A phenylalanine sits on the loop that ends the target chain, and several side chains of the starting nanobody gather around its ring. The target is an antitoxin Xre/MbcA/ParS-like toxin-binding domain-containing protein from Tolumonas. All structures and binding effects here come from computation, and none has been measured.

Target sequence: MKSLELRNYNKALQAATEFFEGDMETAELWMKEPASSLGGKCPVEMLSTEEGLHTVLEVISRMEDGSFQ

Starting nanobody: QVQLVESGGGLVQAGGSLRLSCAASGSVLSLVEVGWYRQAPGKQRELVAAIARKGNTYYADSVKGRFTISRGNAKNTVYLQMNSLSVEDTAVYYCAAASVFSFTPDGLVSGYTYWGQGTQVTVSS

A model of the two together, with the target as the first chain:
């Protein structure tokens, strides 16, 4: 049985890889480094909960749309 | 790290056009938003145009319909086409960018942590 964190990691990595146009290495780097959009947390730190996964996916969506909504 | 270099500034008569270029180097895939700022003597720096990763654009009201921001075929270059220039457009123009690490969803300018050196645009009457 896969852990919740592993499932959430795979979902977030898939979304990030699509954002980076197939560049999984850049997506993995982003997921393990601090981001201002997450208050200085790394995306991977968020993935122990469903709420955290949702927040990471929302940030990816916002990065695609830009800051000027 | 990312470096930004502007080019294309110069002297132009009112009613004329200029095209600014912003060349990015380094970790360019990490950039999520690129914008053009300008600062006239004695004034605060202002965002005039920006382009997001998906191609969404922003324009200040003072430049709408006259300026066009675009990306080049390579992802490392952003252009600002400036038409119908007037004396009020005289300023130093800066290219600036936010990365995936510095991006803030509701912070229009606060995530811009990479800056070019600026290029002068002077519009004579």
């Amino acid at each position: 049985m896969k852990s919740l964190e592993l499932r959430n990691y795979n979902k977030a990595l898939q979304a990030a890889t699509e954002f980076f146009e197939g560049d999984m290495e850049t997506a993995e780097l982003w997921m393990k480094e601090p981001a201002s959009s997450l208050g200085g947390k790394c995306p991977v730190e968020m993935l122990s909960t469903e709420e955290g996964l949702h927040t990471v996916l929302e940030v990816i969506s916002r990065m695609e749309d830009g800051s000027f909504q | 790290q990312v470096q930004l270099v502007e080019s294309g500034g110069g002297l132009v008569q009112a009613g004329g056009s200029l095209r600014l270029s912003c060349a990015a180097s380094g970790s360019v895939l990490s950039l999520v938003e690129v914008g053009w700022y300008r600062q006239a003597p004695g004034k605060q720096r202002e965002l005039v145009a920006a382009i997001a990763r998906k191609g969404n654009t922003y324009y200040a009201d003072s430049v709408k319909g006259r300026f066009t921001i675009s990306r080049g075929n390579a992802k490392n270059t952003v252009y600002l086409q400036m038409n119908s220039l007037s004396v009020e457009d005289t300023a130093v123009y800066y290219c600036a960018a936010a990365s995936v690490f510095s991006f803030t969803p509701d912070g229009l300018v606060s995530g811009y942590t990479y800056w070019g050196q600026g290029t002068q645009v002077t519009v004579s009457s």

Numbering is sequential along each chain and follows no antibody scheme. That phenylalanine is target Phe68, met by binder Glu33, Ala50, Ala52, Asn56, Tyr58 and Leu108. Binder Val100 rests on a helical patch of target Phe19, Phe20, Trp30 and Met63. Each round mutates the reference, the best design so far.

Round 1 changes Arg53 to Tyr, Asn56 to Phe and Tyr58 to Arg in CDR2, and Pro105 to Lys in CDR3. The calculation strongly disfavors the set. In the reference, these positions reach target Phe19, Glu21, Ser37, Arg62, Asp65 and Phe68. The variant cannot be placed reliably, so its contacts are unknown and no single mutation can be blamed.

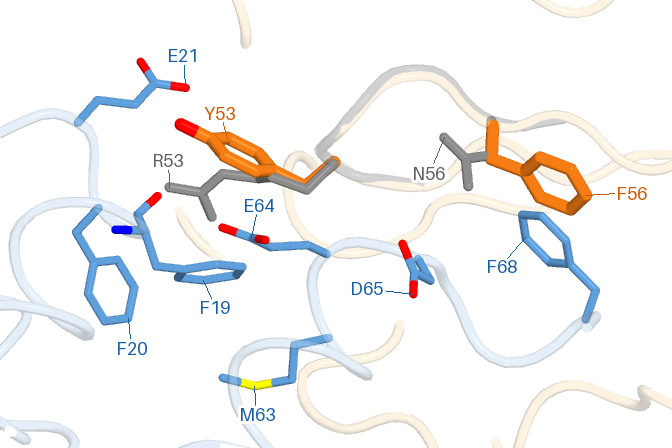
Arg53 to Tyr and Asn56 to Phe, laid onto the earlier pose near target Phe19, Glu21, Asp65 and Phe68, with old side chains gray, new ones orange and target residues blue. Each close-up shows one of several predicted models, with close polar atoms joined by dashes; the text counts only contacts that most of the models share.

Round 2 changes only Arg53 to Leu, which is predicted to be advantageous. Arginine forms a salt bridge with target Glu21 and a hydrogen bond to the backbone of target Phe19. Leucine gives up both but still lies against Phe19. A compact nonpolar side chain may suit this aromatic surface better, although the binder also shifts, bringing its Glu33 against target Ser67. This variant becomes the reference.

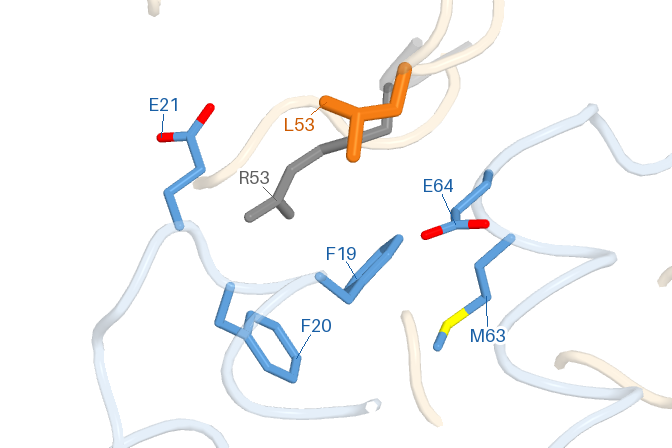
Arg53 to Leu, with target Phe19, Phe20, Glu21, Met63 and Glu64.

Round 3 takes Pro105 to Leu, and the modelled interaction gets much weaker. Proline, now resting on target Glu58 and Val59, makes a backbone hydrogen bond to target Arg62. Leucine adds packing against target Thr55 but loses that bond. The pose moves, and binder Lys54 loses its backbone bond with target Glu64, so the extra packing may not repay the disturbance.

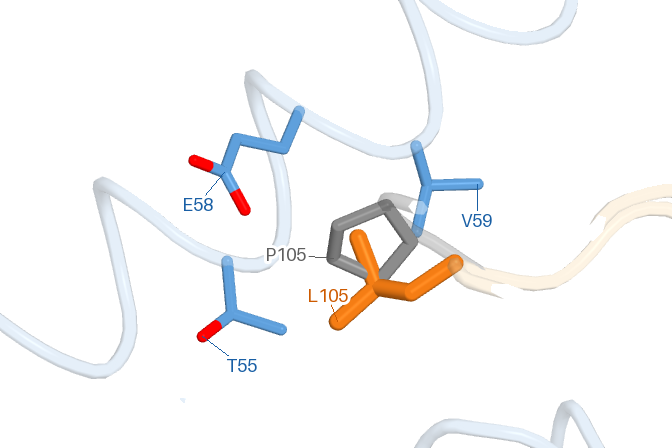
Pro105 to Leu, with target Thr55, Glu58 and Val59.

In round 4, Tyr58 to Ile underperforms badly in silico. Both side chains touch target Phe68, so the contacts alone do not explain the loss. A flat aromatic ring plausibly fits that phenylalanine better than a short, branched chain.

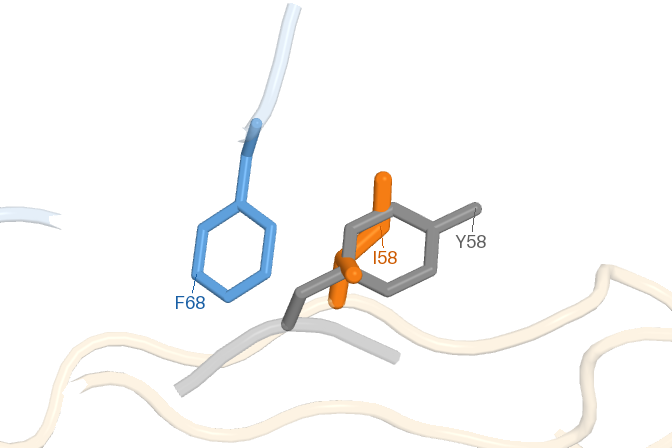
Tyr58 to Ile, with target Phe68.

Round 5 mutates Tyr112 to Val in CDR3 and is predicted to be very damaging. Tyrosine only grazes target Ser67, yet the valine variant has no dependable pose. The large ring may support the shape of CDR3, a role that target contacts would not reveal.

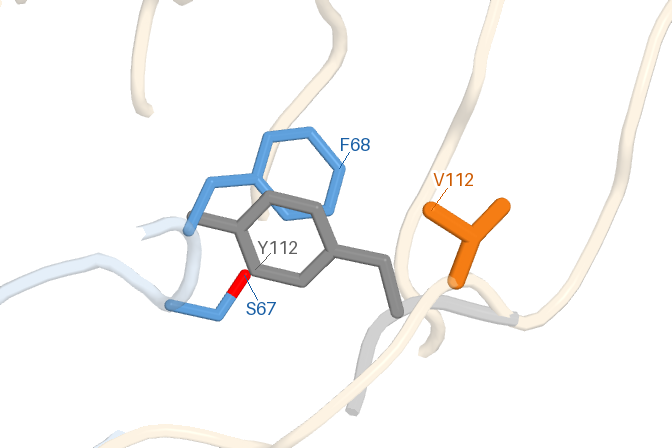
Tyr112 to Val, with target Ser67 and Phe68.

Round 6 combines Phe101 to Gly, Thr104 to Pro and Val109 to Leu in CDR3, and is heavily disfavored by the calculation. Glycine gives up the ring's packing on target Trp30 and Glu33, and its backbone bonds to target Ser36 instead of Ser37. Proline loosens the contact that threonine has with target Ser37, while position 109 moves from that serine to target Phe68. The pose changes too, and these effects cannot be separated.

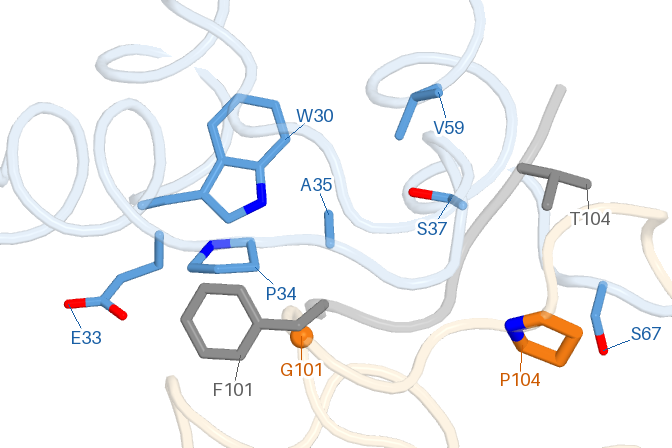
Phe101 to Gly and Thr104 to Pro, with target Trp30, Glu33, Ser37 and Ser67.

Round 7 brings Leu53 to Ile, Val100 to Ala and Thr104 to Arg, and the modelled interaction gets weaker. Isoleucine stays on target Phe19. Alanine keeps the backbone bond to target Trp30 but no longer packs against it, and arginine merely brushes target Ser37 and its surroundings. An underfilled hydrophobic patch is one possible cause.

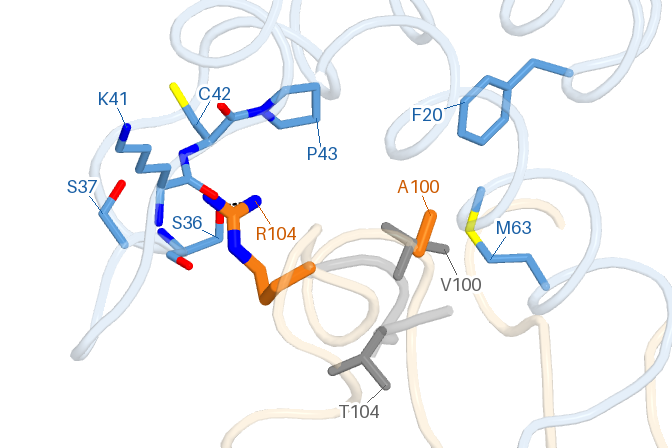
Val100 to Ala and Thr104 to Arg, with target Phe20, Ser36, Ser37 and Met63.

Round 8, with Ala50 to Phe, Phe103 to Val and Tyr112 to Ser, greatly underperforms in silico. In the reference, Ala50 sits against target Phe68, and Phe103 spans target Arg62, Met63 and Ser67. No trustworthy pose emerges for the variant. Crowding at 50 or lost coverage at 103 could contribute, as could removing Tyr112, given round 5.

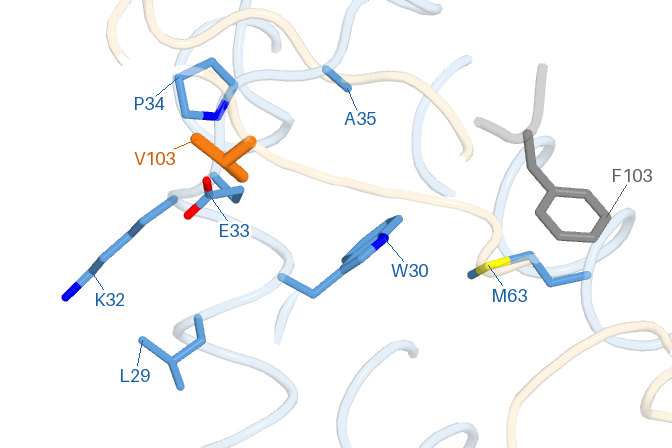
Phe103 to Val, laid onto the earlier pose, with target Trp30, Glu33, Pro34 and Met63.

Round 9 changes Leu108 to Lys in CDR3, which is predicted to be severely damaging. Leucine lies against target Ser67, whereas lysine hardly engages it, and the backbone bond between binder Lys54 and target Glu64 disappears. A charged group may be costly this close to the target's tail, where it could be partly shielded from water.

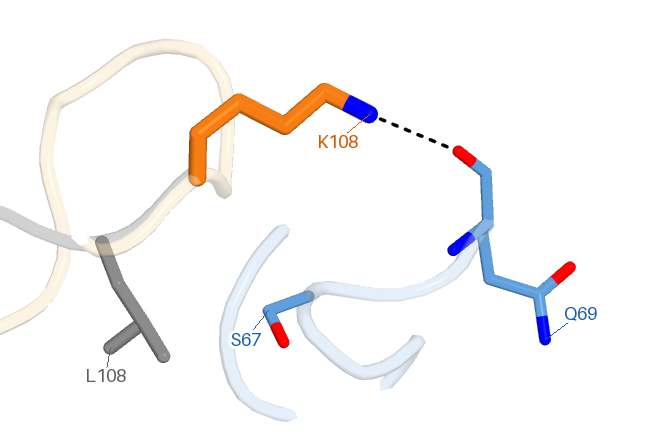
Leu108 to Lys, with target Ser67 and Gln69.

Round 10 introduces Thr57 to Trp, Tyr58 to Phe, Val100 to Phe and Ser102 to Gln. The calculation disfavors it by a wide margin. In the reference, Thr57 and Ser102 only skim the target, Tyr58 meets target Phe68, and Val100 nestles among target Phe20, Trp30 and Met63. Added bulk could prevent that fit, but the variant's placement is too uncertain to tell.

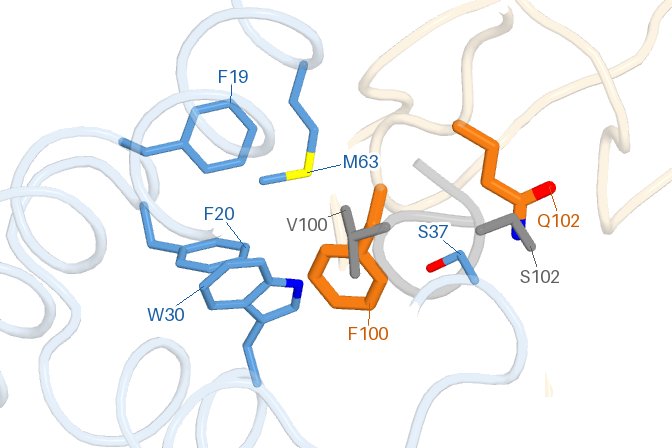
Val100 to Phe and Ser102 to Gln, laid onto the earlier pose, with target Phe20, Trp30, Ser37 and Met63.

Round 11 changes Leu29 to Ser in CDR1, with Ser99 to Asp and Phe101 to Gly in CDR3, and outperforms the reference in silico. Position 29 goes from no stable contact to a light touch on target Glu21. Position 99 holds no contact before or after, and glycine surrenders the packing on target Trp30 and Glu33. The contacts do not explain the gain. Phe101 to Gly also appears in round 6, a reminder that a group's outcome is no verdict on each member. All three mutations are carried forward.

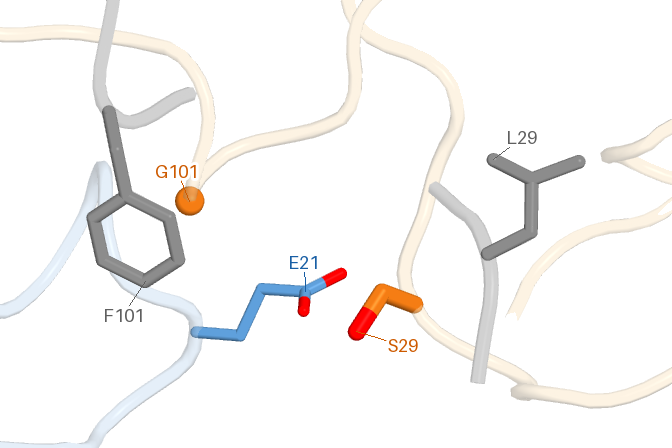
Phe101 to Gly and Leu29 to Ser, with the old binder laid onto the new pose and target Glu21 drawn.

Round 12 combines Val32 to Ile in CDR1 with Ala98 to Leu, Thr104 to Ser and Pro105 to Leu in CDR3. The modelled interaction gets stronger. Valine reaches only target Phe19, while the longer isoleucine also meets target Phe20 and Met63, plausibly filling the patch better. Leu98 gains a faint contact with target Ser67. Positions 104 and 105, which in this reference lie by target Trp30 and Glu33, leave that surface: serine has no lasting partner, and leucine settles on target Arg62.

As the pose shifts, binder Ser29 gains a hydrogen bond to target Thr26, and binder Leu53 spreads onto target Phe20 and Glu21. Pro105 to Leu is disfavored alone in round 3, so either its new surroundings suit it or its companions outweigh its cost. All four mutations enter the reference.

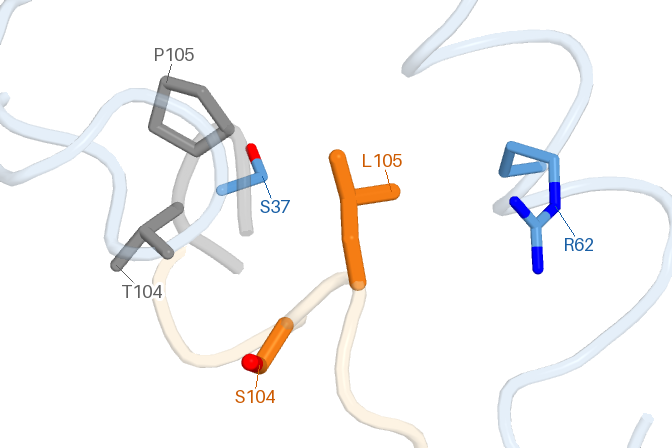
Pro105 to Leu and Thr104 to Ser, with the old binder laid onto the new pose beside target Ser37 and Arg62.

In round 13, Leu98 to His is strongly disfavored by the calculation. Either residue only brushes target Ser67, but the bond from binder Ser29 to target Thr26 is lost. The polar ring may upset packing within the binder and so affect its loops indirectly.

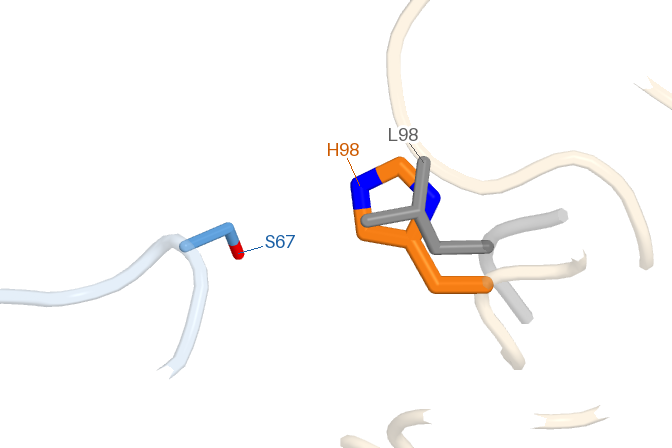
Leu98 to His, with target Ser67.

Round 14 takes Ile32 to Val, Val100 to Ala and Leu105 to Pro, and the modelled interaction becomes far weaker. Valine keeps the partners of isoleucine, while proline packs against target Thr55 and Val59 and bonds through its backbone to target Arg62. Alanine largely withdraws from target Phe20, Trp30 and Met63. This echoes round 7 and casts suspicion on Ala100, though neither round isolates it.

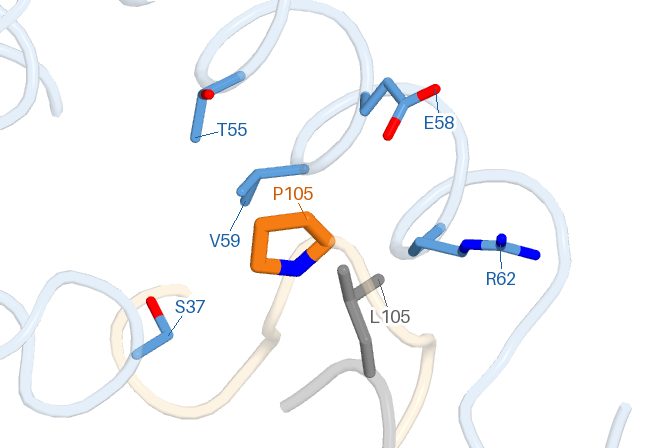
Leu105 to Pro, with the old binder laid onto the new pose near target Thr55, Val59 and Arg62.

Round 15 changes binder Glu33 to His in CDR1 and is predicted to be highly damaging. Glutamate hydrogen-bonds to both the backbone and side chain of target Ser67 and leans on target Phe68. With histidine, no reliable pose is found. Its ring probably cannot reproduce the reach and bonding geometry of the carboxylate.

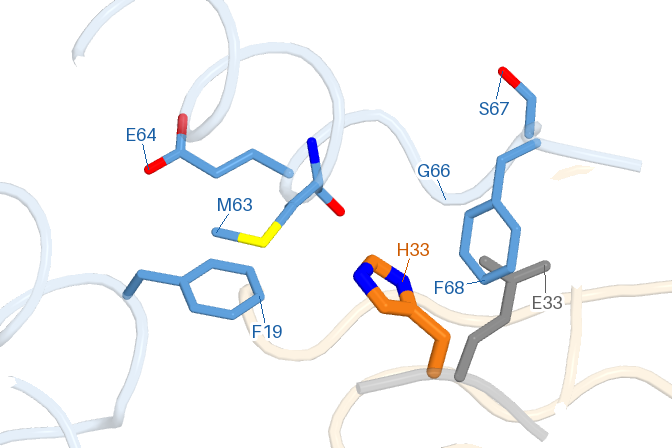
Binder Glu33 to His, with target Met63, Gly66, Ser67 and Phe68.

Round 16 mutates Ser30 to Gly, Glu33 to Ile, Gly101 to Ser and Ser110 to Glu, and underperforms sharply in silico. Position 30 loses a glancing contact with target Thr26, and 110 remains without a partner. Ser101 keeps the backbone bonds that glycine now makes with target Ser36. Isoleucine still meets target Phe68 but loses the hydrogen bonds to target Ser67, a likely cause in view of round 15.

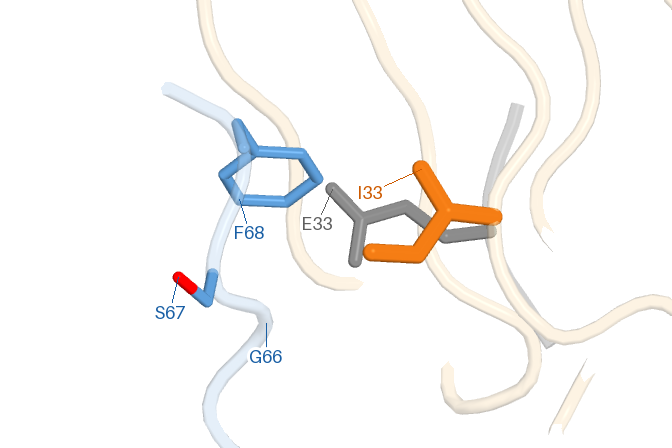
Binder Glu33 to Ile, with target Gly66, Ser67 and Phe68.

The best design overall comes from round 12 and far outperforms the start in silico. It carries Leu29 to Ser, Val32 to Ile, Arg53 to Leu, Ala98 to Leu, Ser99 to Asp, Phe101 to Gly, Thr104 to Ser and Pro105 to Leu, and its interface is predicted with confidence.

Final nanobody: QVQLVESGGGLVQAGGSLRLSCAASGSVSSLIEVGWYRQAPGKQRELVAAIALKGNTYYADSVKGRFTISRGNAKNTVYLQMNSLSVEDTAVYYCAALDVGSFSLDGLVSGYTYWGQGTQVTVSS

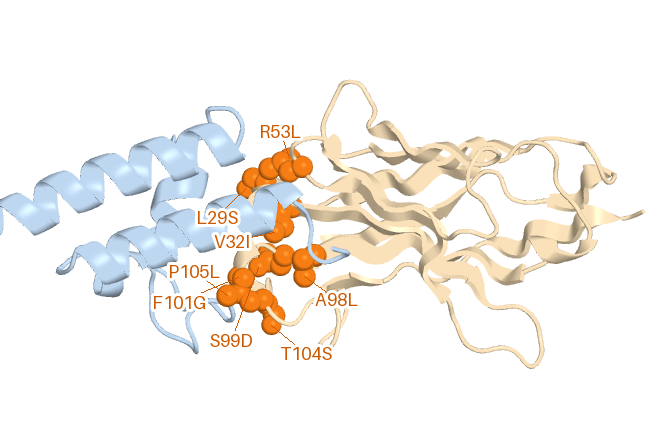
The whole final complex, with the target pale blue, the binder pale orange and side chains that differ from the start as orange spheres.

The predictions favor a binder that holds both the target's tail and its helical patch. At the tail, they favor binder Glu33 hydrogen-bonding to target Ser67, with nonpolar Leu108 alongside and aromatic Tyr58 against target Phe68. Over target Phe19, Phe20, Trp30 and Met63, they favor medium-sized aliphatic side chains at binder positions 32, 53 and 100, though only Leu53 is tested alone. In the final model, binder Gly101 and Phe103 pair their backbones with target Ser36 and Ser37, while Phe103 and Leu105 cover target Arg62.

The calculations argue against replacing binder Glu33, putting lysine at 108 and, less certainly, shrinking or enlarging Val100. They also favor keeping binder Leu98 and Tyr112, whose scant contact with the target does not make them safe to change.